# An antibody Fv against a CYTH domain protein

The starting design is an antibody Fv, modelled against a CYTH domain-containing protein from Candidatus Peregrinibacteria. Its heavy chain lies along a target strand and the nearby loop, while light CDR-L1 reaches an adjoining patch of the sheet. Every structure and binding effect here comes from prediction rather than experiment.

Target: MQEKEVKFLEINPSDMIEKLEKLGAQKTFEGEIVAAYFDRQRKLAKRGITLRLRKKGEQVELASKERSKNKHVKICEEDEVTVNDFETMKKILEKLDLTQYRKITKHRISYLLDSVHFEIDQIPTLPPFLEIEAPTIALIRNEAQKLGLRMKDAKAWSTQDVIEYYTKK

Starting design: VH: EVKLVESGGGLVKPGGSLKLSCAASGFTDNDDIMSWVRQTADKRLEWVASIQDDDLKFYSGSVKGRFTISRDIARNILYLQMSSLRSEDTAMYYCARVNFEIYGLAYWGQGTLVTVSA VL: DVVVTQTPLSLPVSLGDQASISCRSSQSDPGKSLLQLLEWYLQKPGQSPKLLIYKVSNRYSGVPDRFSGSGSGTDFTLKISRVEAEDLGVYYCFQWPFRTSTFGGGTKLEIK

Backbone model:
């Protein structure tokens, strides 16, 4: 399943929440997310693959995300399953020579409007940001405009890219 | 049982340097957010520095440029390298660890005393 | 820099009294953070600080329900509905929005 995703940095969460609720978006999640990322000596990274084990509230998810090699198209193939236990799955990955190279924690509020997903995220030490995820760029553009956001400010960034942006400053 | 143990405190002259260590044990993850917090003789608490992941480091304005927070994730040890020490840096230095689900300093060590005196 | 001001500095009470401690942040732009990371800590003599309240109003594990936190924006309050002897000590509020972290000056809760 292909999805398109952009991020908008340094948003005002109260303004975004108010606007989303006025648009009729339904809140689908609020809570803490702990995500661990695994690789084997950067072999997955060289193929454009990110492997993530994530705890989202009580739910644990294992996902792989494969980015398009085409720099002009921001398309990701994502495969995701739920697993029963974070620590057990981590041990399984370690036995497969996959080592954790990053752990990210953040607070997330999720909204859904039709087929468009909105994630208001804050890593405790960084400014909050908004993710918009939809089947098409046209849908993202429409919803961004309704929220008062400019597509020229959109970032086709992973959460790891956001962290690097603020740590290199 | 989880435990945080600070060490490396002592008496040092103004302008000197000192390196504090905090050994963590009993935690399932070695990469949580960790902080140094100090308490002066008047009982005021002051946040000193925090580290998240390997690269995301933050400092209070009073120590920025003089102190460096770092850690050894494999050994589960947090460090605070202090330099250009001043009498105002005299305090009990606590190591503290964030609980990720609540974002609070849920775990504290017993502290190590640093005295900066001529 | 964010300044956090606690009042009162000293709060003498009788056992069974209700106690109220205030914490005010100099941060002028509430609502720009998704997380309101305002916490309350108790430090008893000879001990390290102990977390009581996180995210303004949530009691940490093992904290009695006589403790309650409230507030929003720049003004926050810790209340103790019926003070017990074990509640004596110094209370600190702590705000750590991203990039800044500040403790209040402390409030000593003591018996009259």
């Amino acid at each position: 399943m292909q999805e398109k995703e952009v991020k908008f940095l340094e948003i005002n969460p109260s303004d975004m929440i108010e606007k989303l609720e006025k648009l009729g978006a339904q809140k689908t999640f609020e809570g803490e997310i702990v995500a661990a990322y695994f690789d084997r000596q950067r072999k997955l990274a060289k193929r454009g693959i990110t492997l993530r084990l994530r705890k989202k509230g009580e739910q644990v998810e294992l996902a792989s995300k494969e980015r398009s090699k085409n720099k002009h198209v921001k398309i990701c193939e994502e495969d995701e399953v739920t697993v029963n236990d974070f620590e057990t799955m981590k041990k399984i990955l370690e036995k497969l020579d996959l080592t954790q190279y990053r752990k990210i924690t953040k607070h997330r509020i999720s909204y859904l409007l039709d087929s468009v997903h909105f994630e208001i995220d804050q890593i405790p030490t960084l400014p909050p940001f908004l993710e918009i995820e939809a089947p098409t760029i046209a849908l993202i553009r429409n919803e961004a405009q309704k929220l008062g956001l400019r597509m020229k400010d959109a970032k086709a960034w992973s959460t790891q890219d956001v962290i690097e942006y603020y740590t290199k400053k | 049982e989880v435990k945080l143990v600070e060490s490396g405190g002592g008496l040092v002259k103004p302008g000197g340097s000192l390196k504090l260590s905090c050994a963590a044990s009993g935690f399932t993850d070695n990469d949580d957010i960790m902080s140094w917090v100090r308490q002066t003789a008047d009982k005021r608490l002051e946040w000193v520095a925090s580290i998240q992941d390997d690269d995301l480091k933050f400092y209070s304005g009073s120590v920025k440029g003089r102190f460096t927070i770092s850690r050894d994730i494999a050994r589960n040890i947090l460090y605070l390298q202090m330099s250009s020490l001043r009498s105002e840096d005299t305090a009990m230095y606590y190591c503290a660890r964030v609980n990720f689900e609540i974002y609070g300093l849920a775990y504290w060590g017993q502290g190590t005393l640093v005295t900066v005196s001529a | 820099d964010v300044v956090v001001t606690q009042t009162p500095l000293s709060l003498p009470v009788s056992l069974g009294d209700q106690a109220s401690i205030s914490c005010r942040s100099s941060q002028s732009d509430p609502g720009k953070s998704l997380l309101q990371l305002l916490e309350w800590y108790l430090q008893k003599p000879g001990q390290s600080p102990k977390l009581l309240i996180y995210k303004v109003s949530n009691r940490y594990s093992g904290v009695p329900d006589r403790f309650s936190g409230s507030g929003s924006g720049t003004d926050f309050t810790l209340k103790i509905s019926r003070v017990e002897a074990e509640d004596l000590g110094v209370y600190y509020c702590f705000q750590w929005p991203f990039r800044t972290s500040t403790f209040g000056g402390g409030t000593k809760l003591e018996i009259k």

Numbering is sequential along each chain. Binder residues are labelled heavy or light, and all others belong to the target. Each mutant is compared with the incumbent, the best design so far.

## Serine in place of heavy Glu101

This CDR-H3 glutamate forms a salt bridge with target Lys55. With serine, the binder is predicted to bind about as well, and the incumbent stays. Serine makes no lasting contact, which suggests the bridge is dispensable.

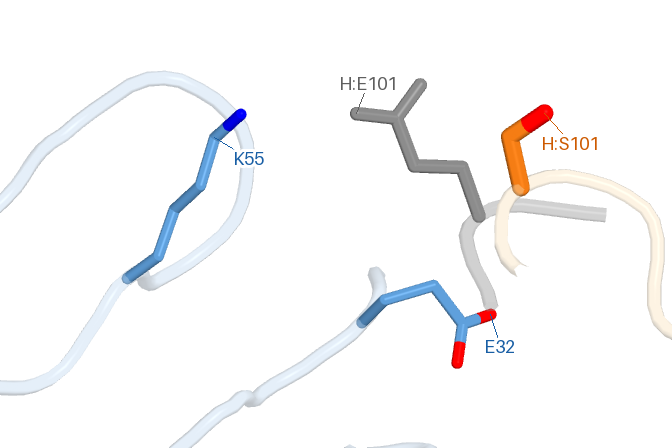
Serine in place of heavy Glu101 near target Glu32 and Lys55, with the old side chain gray, the new orange and target residues blue. Throughout, dashed lines are the polar contacts of just the one model drawn; the text follows the consensus of the predictions, so the two can differ.

## Serine in place of light Leu35

This CDR-L1 leucine rests against target His107 and Gln122, with a backbone hydrogen bond to the latter. The predicted effect is strongly unfavorable, and the mutation is discarded. No reliable pose emerges. Serine keeps the backbone atoms, so the likely loss is leucine's nonpolar bulk.

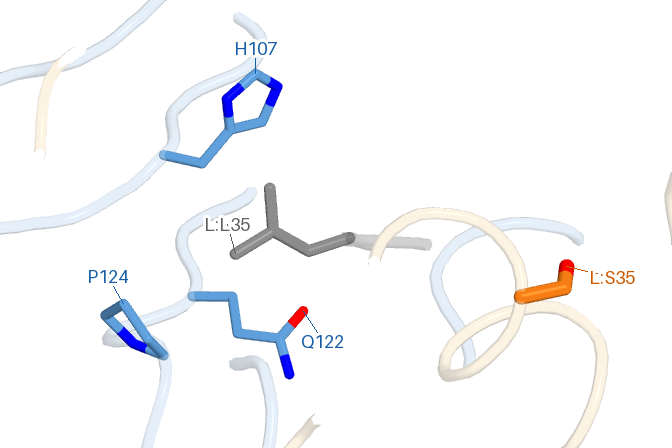
Serine in place of light Leu35, overlaid on the earlier pose, with target His107, Gln122 and Pro124.

## Arginines in place of heavy Thr28 and Phe100

Heavy Thr28 grazes target Glu87, while heavy Phe100 in CDR-H3 lies against Val34, Lys103 and Thr105. Modelled binding holds steady, and the incumbent stays. Neither arginine settles on the target, but new CDR-L1 hydrogen bonds to Asn12 and Ser14 may offset the lost packing.

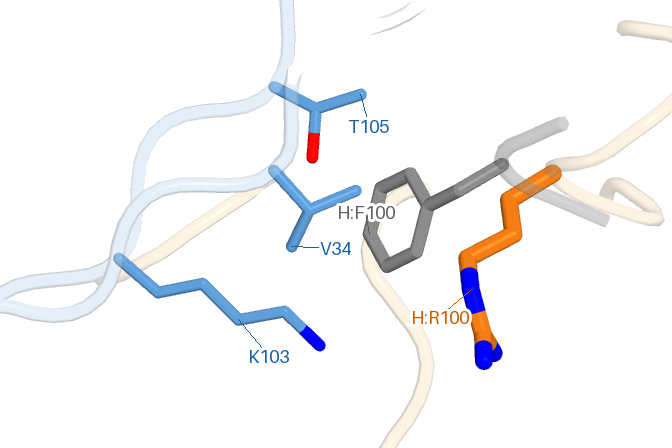
Arginine in place of heavy Phe100, with target Val34, Lys103 and Thr105.

## Valine, lysine and asparagine in place of heavy Ile33, Phe58 and Tyr103; isoleucine in place of light Leu37

Heavy Tyr103 hydrogen-bonds to target Glu32 and leans on Pro124, and heavy Phe58 covers Thr125. Heavy Ile33 brushes Thr105, and light Leu37 brushes Pro124. The mutant is predicted to rank far below the incumbent and is dropped. Its placement is uncertain. Losing two aromatic rings is a plausible cause, though no mutation is isolated.

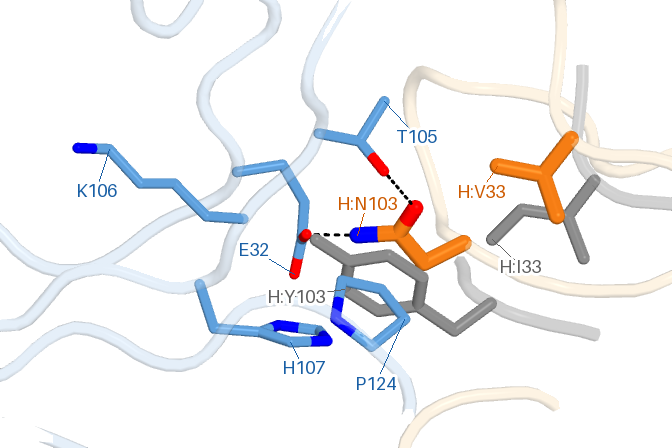
Asparagine and valine in place of heavy Tyr103 and Ile33, near target Glu32, Thr105 and Pro124.

## Glycine, glutamine and isoleucine in place of heavy Asp55, Phe58 and Phe100; glycine in place of light Lys32

The three heavy residues meet target Thr167, Thr125 and the Lys103 region, respectively, while light Lys32 skims Asn12 and Pro13. The mutations reduce predicted binding and are set aside. There is no dependable pose to inspect, but lost ring packing and two flexible glycines could both contribute.

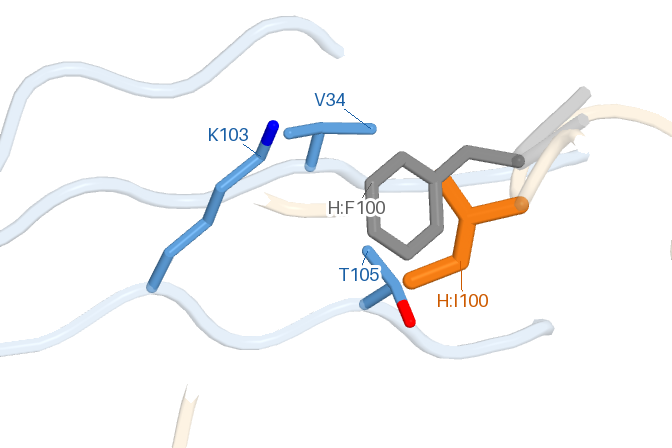
Isoleucine in place of heavy Phe100, overlaid on the earlier pose, with target Val34, Lys103 and Thr105.

## Leucine in place of heavy Phe100; tyrosine and methionine in place of light Leu34 and Phe98

Light Leu34 nestles among target Pro13, His107, Ile109 and Ile120 through Gln122. Light Phe98 covers Leu126 and Pro127, and heavy Phe100 lies beside Lys103. This mutant is predicted to bind worse and is not kept. Its pose is unresolved. Tyrosine may overfill the leucine's pocket, though the other mutations could share the blame.

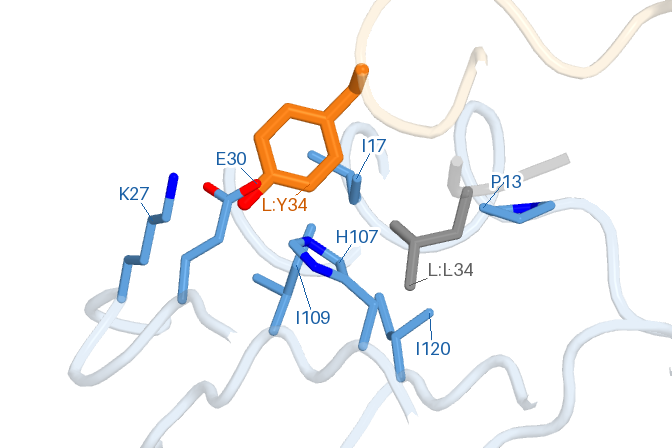
Tyrosine in place of light Leu34, overlaid on the earlier pose, with target Pro13, His107, Ile109 and Ile120.

## Tryptophan and asparagine in place of heavy Ile33 and Asp53

Heavy Ile33 in CDR-H1 just reaches target Thr105, and heavy Asp53 in CDR-H2 grazes Arg102, Lys103 and Ile163. The computed effect is favorable, and this mutant becomes the incumbent. The tryptophan extends loosely toward Pro124 and Thr125. The asparagine rests on Arg102 and hydrogen-bonds to the Lys103 backbone, perhaps because an amide can donate where a carboxylate cannot. Either mutation could supply the gain.

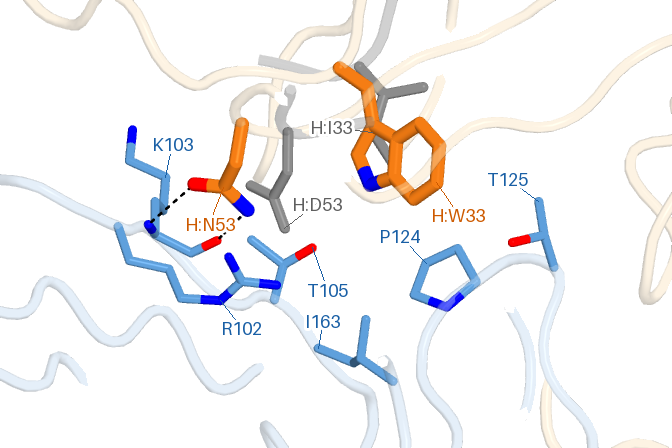
Asparagine and tryptophan in place of heavy Asp53 and Ile33, with target Arg102, Lys103, Pro124 and Thr125.

## Glutamine in place of light Pro97

This CDR-L3 proline has only glancing contact with target Thr125. Modelled binding rises, and the mutation is carried forward. Glutamine touches just as faintly, so the contacts do not explain the gain.

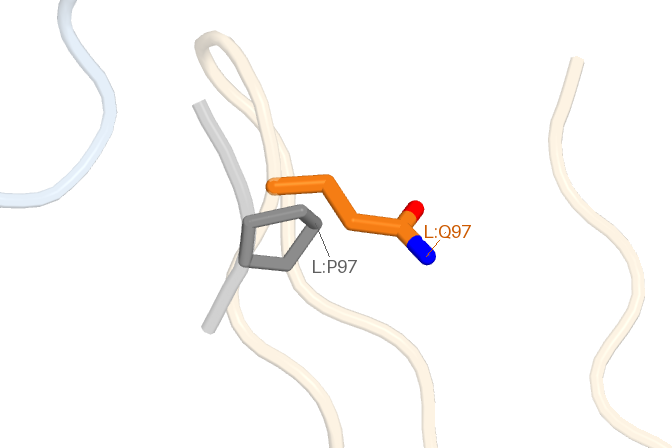
Glutamine in place of light Pro97, with no target residue close enough to draw.

## Phenylalanine and tryptophan in place of heavy Asp55 and Tyr103; valine and phenylalanine in place of light Leu34 and Leu35

Heavy Asp55 now pairs with target Arg102, and heavy Tyr103 bonds to Glu32. The light leucines pack around His107 and bond through their backbones to Gln122. The mutant is expected to rank below the incumbent and is rejected. Tryptophan preserves the Glu32 bond, but the salt bridge disappears, along with the CDR-L1 hydrogen bonds to Gln122 and most of that loop's packing. Hydrophobicity without the matching shape seems insufficient here.

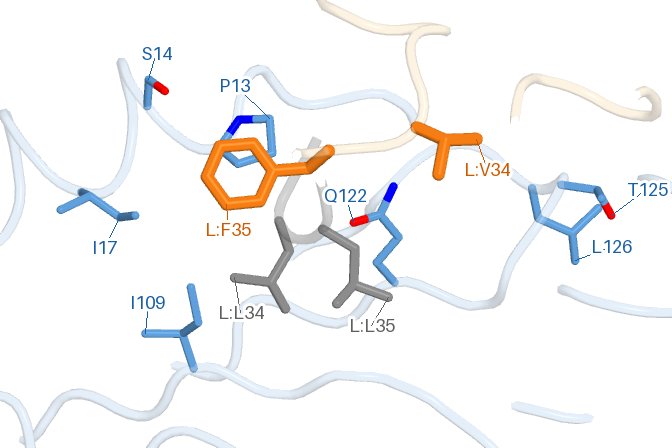
Valine and phenylalanine in place of light Leu34 and Leu35, the old binder overlaid on the new pose, near target Pro13, Ile109 and Gln122.

## Phenylalanine and serine in place of heavy Asp54 and Ile102; serine in place of light Lys32

Neither heavy residue holds a contact, and light Lys32 skims target Asn12, Pro13 and Pro128. These mutations improve predicted binding, and all three are kept. The serines touch little or nothing, while heavy Phe54 in CDR-H2 settles against Arg102, Ile104, Gln160 and Ile163. Covering this partly nonpolar patch is a likely contributor, though it is not tested alone.

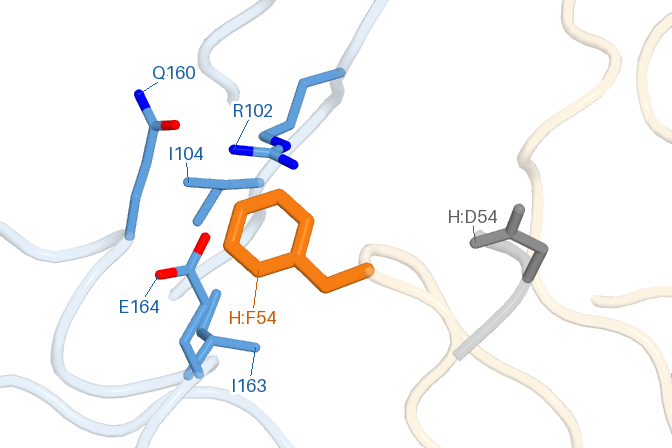
Phenylalanine in place of heavy Asp54, the old binder overlaid on the new pose, with target Arg102, Ile104, Gln160 and Ile163.

## Aspartate, serine and aspartate in place of heavy Asn30, Met34 and Gln52; arginine in place of light Trp96

Heavy Gln52 hydrogen-bonds to target Thr125, light Trp96 rests on it, and the other two make no lasting contact. The mutant is predicted to bind better and becomes the incumbent. Of the new residues, only heavy Asp52 engages the target, keeping the bond and adding packing. Heavy Phe58 also meets Thr125, and heavy Phe54 reaches Ile123. A closer fit around this loop may outweigh the loss of heavy-chain salt bridges to Lys90 and Lys103.

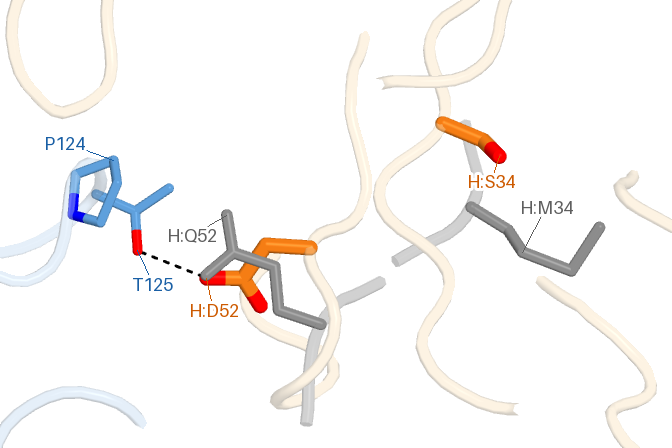
Aspartate and serine in place of heavy Gln52 and Met34, with target Pro124 and Thr125.

## Glutamine and aspartate in place of heavy Asp52 and Asn53

Both mutations restore starting residues. Heavy Asp52 holds target Thr125, while heavy Asn53 now only brushes Lys103. The predicted effect is strongly unfavorable, so the incumbent stands. The new residues bond to the Pro124 and Thr105 backbones, but the pose shifts: heavy Trp33 leaves Thr125 and heavy Phe54 leaves Ile123. Extra hydrogen bonds apparently do not repay the disturbed fit.

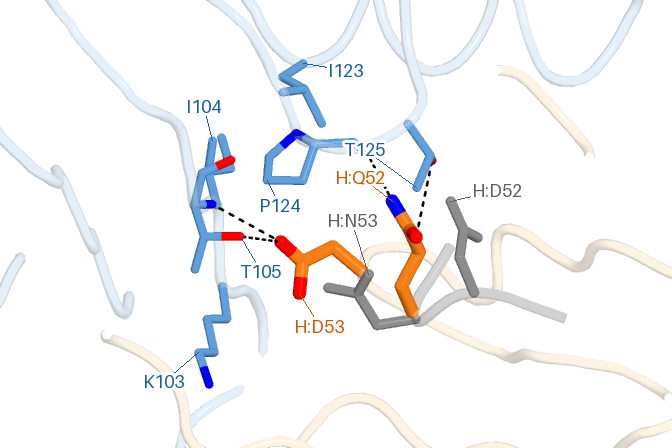
Aspartate and glutamine in place of heavy Asn53 and Asp52, with target Lys103, Thr105, Pro124 and Thr125.

## Asparagine and glutamate in place of heavy Asp30 and Phe54; lysine in place of light Arg99

Heavy Phe54 covers target Arg102, Ile104, Ile123 and Ile163. Heavy Asp30 has no stable partner, and light Arg99 grazes Thr125, Leu126 and Tyr166. Modelled binding drops sharply, and the mutant is discarded. The glutamate gains a salt bridge to Arg102 but abandons the isoleucines, and the lysine bonds to the Lys169 backbone. The binder shifts, and heavy Trp33 loses its packing. Charge pairing seems a poor substitute for the ring, although three mutations act together.

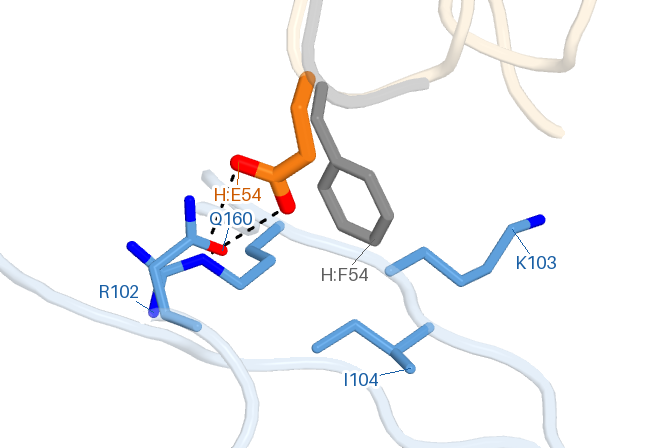
Glutamate in place of heavy Phe54, the old binder overlaid on the new pose, with target Arg102, Lys103 and Ile104.

## Phenylalanine in place of heavy Tyr103

This CDR-H3 tyrosine lies on target Thr105 and Pro124 and hydrogen-bonds to Glu32. With phenylalanine, the binder is expected to rank below the incumbent, which stays. The ring's packing survives but the bond does not, pointing to the hydroxyl as the useful feature.

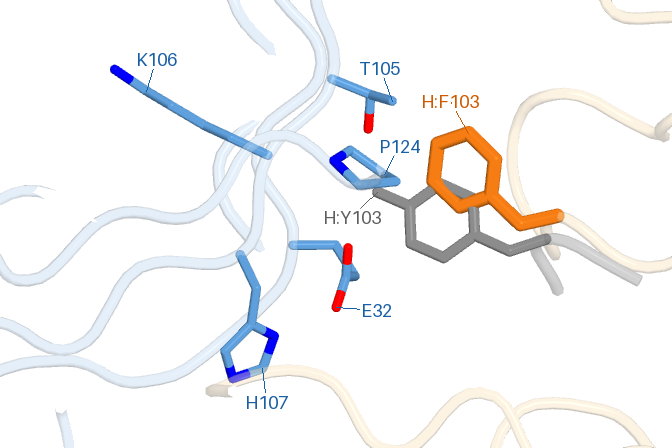
Phenylalanine in place of heavy Tyr103, with target Glu32, Thr105 and Pro124.

## What this target wants

The best design carries heavy Asp30, Trp33, Ser34, Asp52, Asn53, Phe54 and Ser102, with light Ser32, Arg96 and Gln97. It is predicted to bind far better than the start, with a confidently modelled interface.

Final design: VH: EVKLVESGGGLVKPGGSLKLSCAASGFTDDDDWSSWVRQTADKRLEWVASIDNFDLKFYSGSVKGRFTISRDIARNILYLQMSSLRSEDTAMYYCARVNFESYGLAYWGQGTLVTVSA VL: DVVVTQTPLSLPVSLGDQASISCRSSQSDPGSSLLQLLEWYLQKPGQSPKLLIYKVSNRYSGVPDRFSGSGSGTDFTLKISRVEAEDLGVYYCFQRQFRTSTFGGGTKLEIK

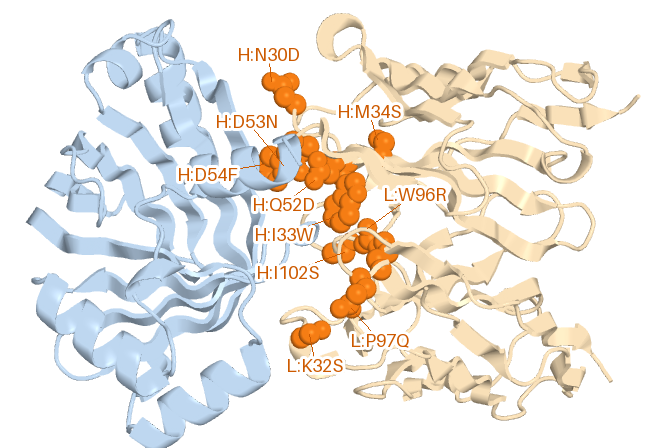
The whole final complex, with the target pale blue, the binder pale orange and side chains that differ from the start as orange spheres.

The predictions favor leucines at light 34 and 35, fitted around target His107 with their backbones bonded to Gln122. They favor an aromatic ring at heavy 54 over the isoleucine patch, and a ring with a hydrogen-bond donor at heavy 103, facing Glu32. Around the target loop from Pro124 to Pro128, they favor heavy Trp33, heavy Phe58 and light Phe98 for packing, with a short hydrogen-bonding side chain at heavy 52, supported by heavy Asn53.

Only light Leu35 and heavy Tyr103 are shown to matter through single mutations at these contacts, so the rest is inferred from combinations. Heavy 100 and 101 appear more tolerant. The models argue against reshaping the light leucines, removing the tyrosine's hydroxyl, or trading fitted nonpolar packing for a salt bridge.